The target was the cellobiose-specific IIA component of a phosphotransferase system from Bacillota, part of a bacterial sugar-uptake pathway. Its site was a mostly helical surface with an adjoining N-terminal loop, and the binder was a 125-residue nanobody.

Target sequence: MEDNNQFSEENVKNTMNIILNAGDARDFISKALDDVANSNYDNAKENMKKANEKLVKAHRLQTKKIQEEAEGKPIQYSVLFTHAQDTLMTINTEYNLANHLIKIFEKRDCQCKGDLNEKK

Starting nanobody: EVQLQASGGGFVQPGGSLRLSCAASGYSDNLLYIGWFRQAPGKEREFVSAINARDPSDTYYADSVKGRFTISRDNSKNTVYLQMNSLRAEDTATYYCAPVVLELEGGLNVLRIYWGQGTQVTVSS

A model of the two together, with the target as the first chain:
């Protein structure tokens, strides 16, 4: 029916927007990890900020659907849209892990420099 | 591995038309859609249109272009087209065609877009 086609179109458009923003976030995370490898921690943090902005945009589509369901609006689930959300969750995990790696290596680098200064 | 190359950009006056081409090589079982995306200067990249890789009648459009743009595919040439009519200044952007694929990573199926070079469309008087 016409309503089913409209829901299917909305789910595909949402899928494309989620993948677009999650993919951009993943690219920024990869750049941030390259920055960590070169001890460029300020650049790494800037790239992680950009990654977070992309993840927030992707998550808003999920939040909108949750709010619509909680308000009792009819919603149509889509296997394709569900896979896009799974992709987003995977990249969100990469974001969280990368943040921890930045903190760990930055602290190790500062601690190593402090130890060298104490060797007098 | 699918390789997509966008072409056909140029300068056009408002109200004019352009047809963009997306030459594909190496269609694979994991290709779901071929999509058109665009990025205006100082703006984020946004979705424009998509066509199902296995069903050319299954097409989708962003609200901002629906009724003005038409995505299509020439099966004999493995080429996807974006016909852009009634062009406006806000359509000025770099346009990208990109595969949307389903890939296995760490035991999970994930959706990916692979970016290639874009083609510039400029709509100006």
């Amino acid at each position: 029916m016409e309503d089913n086609n409209q829901f299917s179109e909305e789910n595909v458009k949402n899928t494309m927007n989620i993948i677009l923003n999650a993919g951009d976030a993943r690219d920024f995370i990869s750049k941030a990890l390259d920055d960590v490898a070169n001890s460029n921690y300020d650049n790494a943090k800037e790239n992680m900020k950009k990654a977070n902005e992309k993840l927030v945009k992707a998550h808003r589509l999920q939040t909108k659907k949750i709010q619509e369901e909680a308000e009792g609006k009819p919603i149509q689930y889509s296997v394709l849209f569900t896979h896009a959300q799974d992709t987003l969750m995977t990249i969100n995990t990469e974001y969280n892990l990368a943040n921890h790696l930045i903190k760990i290596f930055e602290k190790r680098d500062c601690q190593c420099k402090g130890d060298l200064n104490e060797k007098k | 591995e699918v390789q997509l190359q966008a072409s056909g950009g140029g300068f056009v006056q408002p109200g004019g038309s352009l047809r963009l081409s997306c030459a594909a090589s190496g269609y694979s079982d994991n290709l779901l859609y071929i999509g058109w995306f665009r990025q205006a200067p100082g703006k984020e990249r946004e979705f424009v249109s998509a066509i199902n890789a296995r069903d050319p009648s299954d097409t989708y459009y962003a609200d901002s272009v629906k009724g003005r743009f038409t995505i299509s595919r020439d099966n004999s040439k493995n080429t996807v087209y974006l016909q852009m009519n009634s062009l406006r200044a806000e359509d000025t952007a770099t346009y990208y065609c990109a595969p949307v694929v389903l890939e296995l990573e760490g035991g999970l199926n994930v959706l990916r877009i692979y970016w290639g070079q874009g083609t510039q469309v400029t709509v100006s008087s």

All structures and outcomes here were computed, not measured, and real binding may differ. Numbering runs sequentially along each chain rather than following an antibody scheme.

At the start, the nanobody's framework, CDR1 and CDR3 covered target V12, M16, I19, L20 and L80, with salt bridges around them. Each design introduced one or more swaps into the incumbent, the best design so far.

Y33V yielded a binder predicted to grip the target less firmly than the starting nanobody. In CDR1, the tyrosine had rested against target V12, M16 and L80, whereas valine reached only M16. It was probably too short to span this hydrophobic patch.

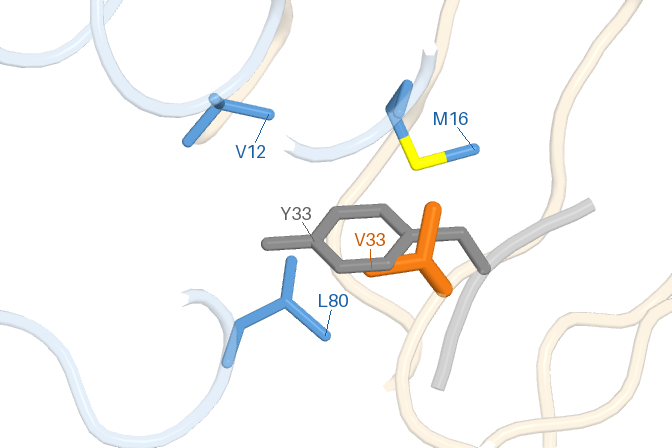
Y33V beside target V12, M16 and L80, with the old side chain gray, the new one orange and target residues blue. These views use one predicted model apiece and draw its polar contacts as dashes; the text follows the consensus of the predictions, so the two can differ.

With L102A, binding was expected to stay level, and the swap was not kept. Neither side chain at this CDR3 position made lasting contact with the target, which may explain the tolerance, although binder L111 lost touch with target L80.

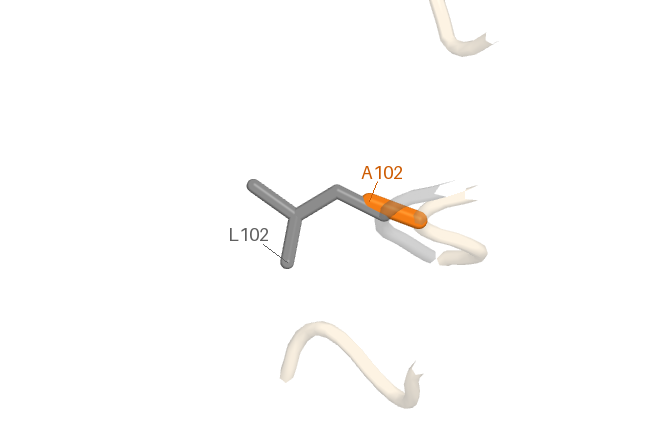
L102A, with no target residue near enough to draw.

L32V/N109W appeared inconsequential for predicted binding and was set aside. Valine in CDR1 grazed target L80 just as leucine had. In CDR3, tryptophan replaced a marginal contact with a backbone hydrogen bond to target H83, an interaction that requires no large ring.

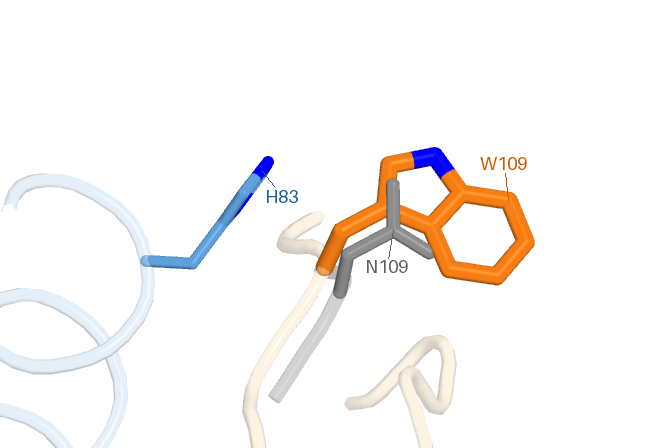
N109W beside target H83.

Y33L gave a binder modelled to hold less firmly than the incumbent. The complex could not be placed reliably, so leucine's contacts were unknown. Hydrophobicity alone apparently could not replace the flat ring lying on target V12, M16 and L80.

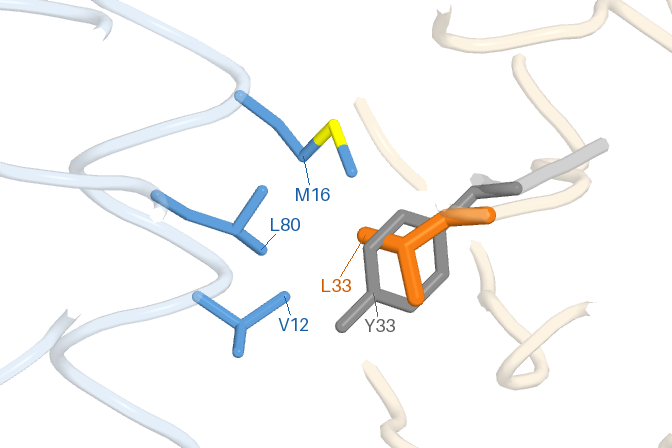
Y33L with target V12, M16 and L80.

Once V100R/R112W was introduced into CDR3, binding was expected to fall sharply. Binder V100 had touched target M16, and binder R112 had sat near the like-charged target R26. No dependable pose emerged for the variant. Burying a charge on a hydrophobic surface was a plausible cause, but neither swap was tested alone.

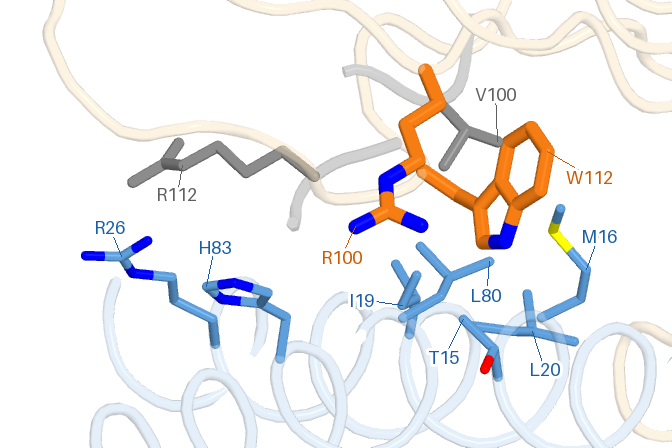
V100R/R112W laid onto the earlier pose, with target T15, M16, I19, L20, R26, L80 and H83.

Y33F/V110I appeared beneficial to predicted binding and became the incumbent. Phenylalanine kept the contacts with target V12, M16 and L80, while isoleucine in CDR3 lay against target T87 as valine had. Shedding a hydroxyl beside nonpolar residues or adding a little bulk could have helped, but the two effects could not be separated.

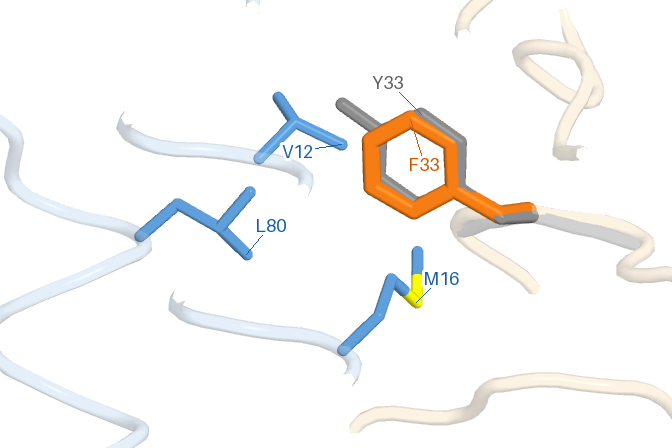
Y33F against target V12, M16 and L80.

L111A loosened the predicted grip and was dropped. This CDR3 leucine had nestled among target I19, L80, H83 and A84. Alanine retained only the I19 contact and the backbone hydrogen bond to target T87. Despite new contacts elsewhere, the smaller side chain probably left this hollow underfilled.

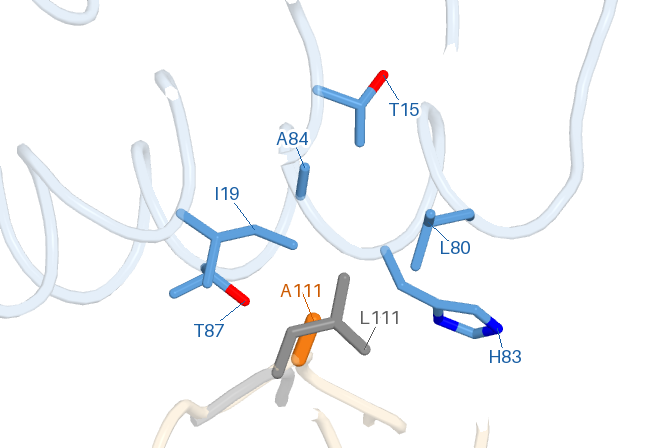
L111A among target T15, I19, L80, H83, A84 and T87.

With L108V, binding was expected to match the incumbent, which stayed. Leucine at this CDR3 position had only brushed target T90, and valine made no persistent contact, so there was seemingly little to lose.

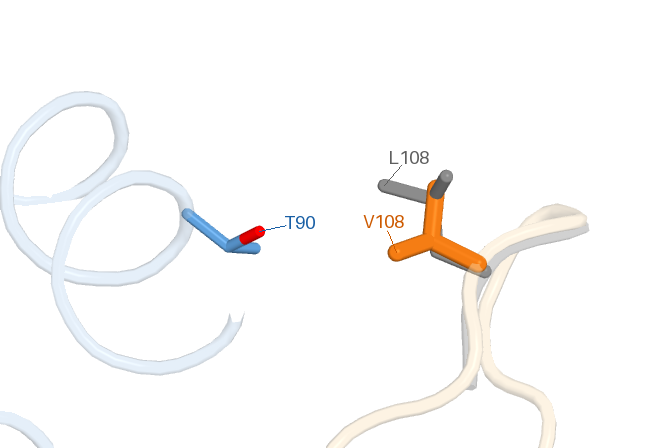
L108V near target T90.

D55N appeared favorable for modelled binding and was carried forward. The swap removed a negative charge from CDR2, yet neither residue consistently touched the target. Binder D58 gained a contact with target N5, while binder L111 lost one with target L80. Direct contacts did not explain the gain, though a subtle loop adjustment or electrostatic effect was possible.

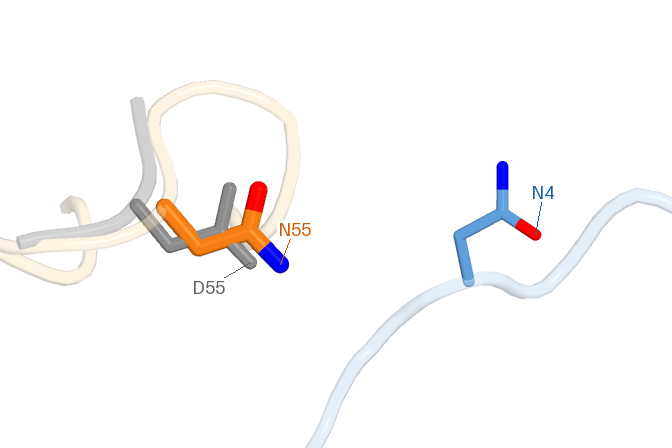
D55N near target N4.

R112Y produced a binder predicted to hold about as firmly as the incumbent, and it was not adopted. Tyrosine removed the positive charge near target R26 but merely skimmed target D27. The apparent repulsion had probably cost little.

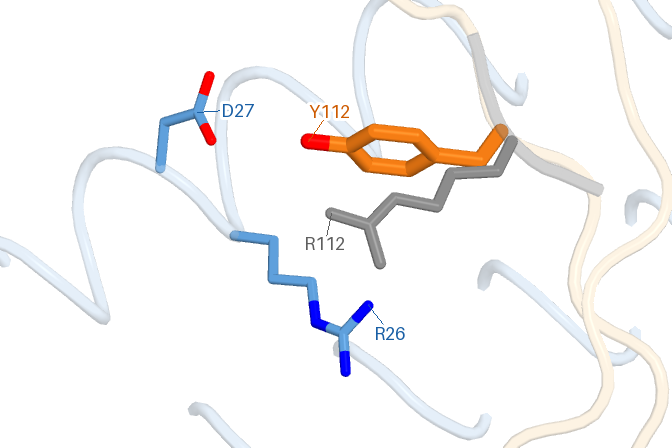
R112Y with target R26 and D27.

With D58W/L111I, binding was expected to decrease. In CDR2, tryptophan still lay against target N5 and Q6 but lacked aspartate's hydrogen bond to the Q6 backbone. Isoleucine kept target I19 and H83, traded A84 for L80, and lost the backbone hydrogen bond to T87. Binder Y60 also lost its bond to the backbone of target F7. These missing bonds offered a likely explanation, without singling out either swap.

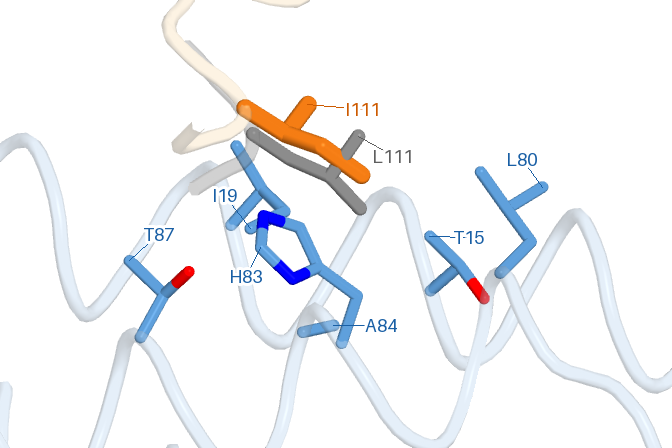
L111I among target T15, I19, L80, H83, A84 and T87.

F33W/N109S appeared detrimental to computed binding. Serine preserved the backbone hydrogen bond to target H83. Tryptophan still covered target V12, M16 and L80 but exchanged F7 for T15, while binder D58 and Y60 lost contacts with the target's N-terminal loop. The larger ring may have disturbed that region, although the serine could also have contributed.

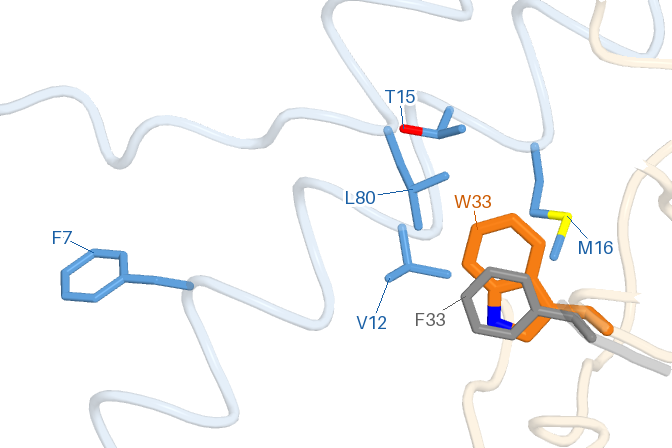
F33W with target F7, V12, T15, M16 and L80.

L108F left the predicted grip about the same, and the incumbent stood. Leucine's glancing contact with target T90 gave way to no stable contact, suggesting that the added ring found nothing to rest on.

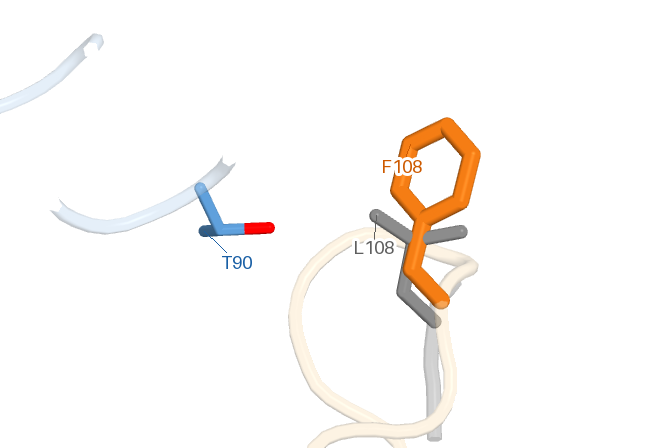
L108F near target T90.

With L32R/L102R, binding was expected to increase, and this design became the incumbent. Binder R32 lightly touched target F7 and H83 as well as L80, which leucine had grazed. Binder R102 lay against target H83, as leucine by then also had. Binder N109 gained packing against that histidine, while binder L111 lost target A84. Arginine's long stem and water-friendly tip may have suited the interface rim, but no new salt bridge appeared, and neither swap could be credited alone.

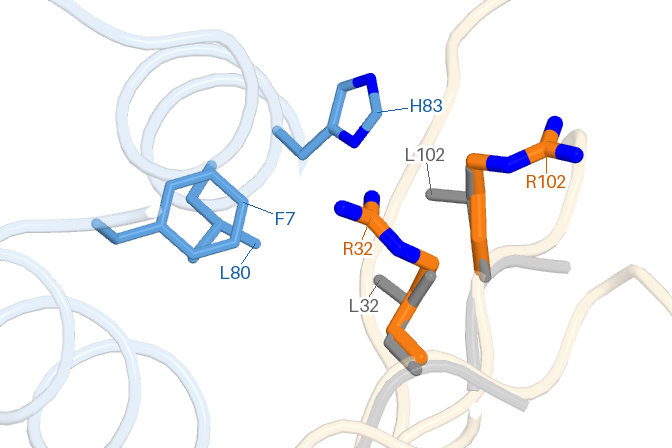
L32R/L102R with target F7, L80 and H83.

R32L/L111A appeared strongly detrimental to predicted binding. The restored leucine no longer brushed target F7, while alanine kept its contacts with target I19 and H83 and its backbone bond to T87. Elsewhere, binder F33, N52 and D58 lost interactions with target F7, Q6 and N5, respectively. L111A had already been unfavorable alone, and a looser hold on the target's loop may have deepened the loss.

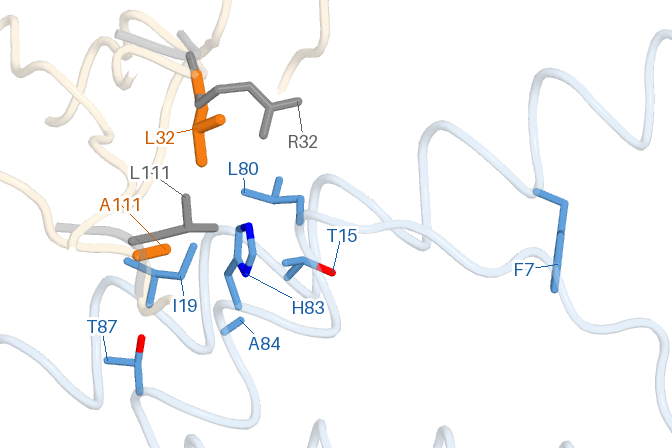
R32L/L111A with target F7, T15, I19, L80, H83, A84 and T87.

I110P/L111H yielded a binder predicted to grip far less firmly, in a shifted pose. Proline made a backbone hydrogen bond to target T87 in place of isoleucine's packing. Histidine lost leucine's contact with target I19 and only grazed H83 and T87. A constrained backbone, a polar ring in a nonpolar hollow, or both may have displaced CDR3.

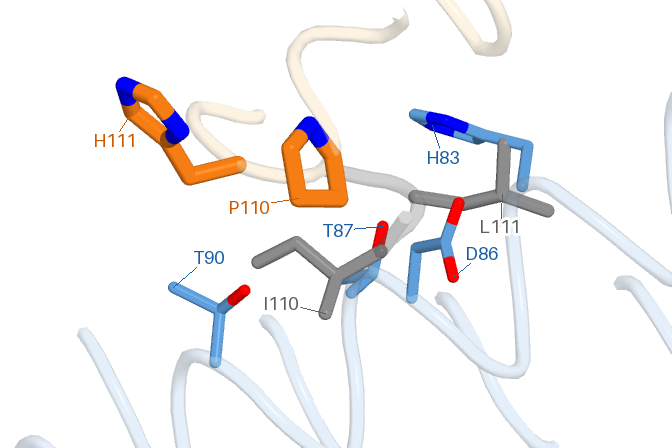
I110P/L111H with target H83, D86, T87 and T90, the old binder laid onto the new pose.

The best design overall carried L32R/Y33F/D55N/L102R/V110I. It was predicted to bind far better than the starting nanobody, with moderate confidence in the modelled interface.

Final nanobody: EVQLQASGGGFVQPGGSLRLSCAASGYSDNLRFIGWFRQAPGKEREFVSAINARNPSDTYYADSVKGRFTISRDNSKNTVYLQMNSLRAEDTATYYCAPVVRELEGGLNILRIYWGQGTQVTVSS

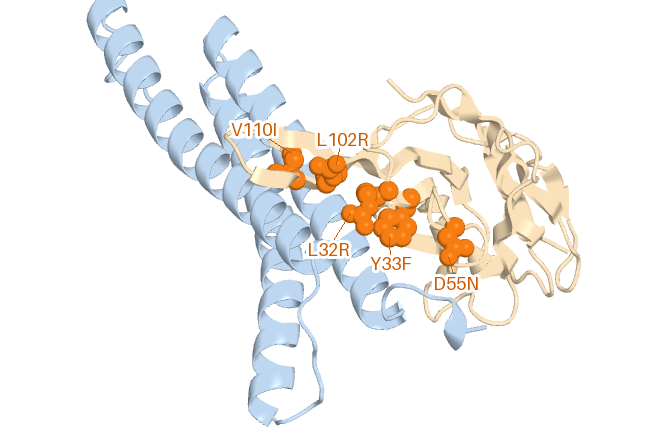
The final complex, with the target pale blue, the binder pale orange and side chains that differ from the start as orange spheres.

For this target, the predictions favored a closely fitted hydrophobic center. Binder position 33 did best with a single aromatic ring over target M16 and L80, and position 111 with leucine against target I19 and H83, its backbone bonded to T87. Binder F47, V100, I113 and W115 completed the cover of target M16, I19 and L20, while binder I110 rested on target T87.

Around that center, the favored design held the target's N-terminal loop through hydrogen bonds from binder N52, D58 and Y60. It also kept salt bridges from binder E44, D63, K66 and E105, although these were never varied. The predictions preferred neutral asparagine at binder position 55 and the arginine pair at 32 and 102, and were indifferent to the single swaps at 108 and 112. They argued against aliphatic replacements at 33 and against shrinking 111. With less certainty, because the swaps came in pairs, they also discouraged tryptophan at 33 or 58, arginine at 100, proline at 110, and isoleucine or histidine at 111.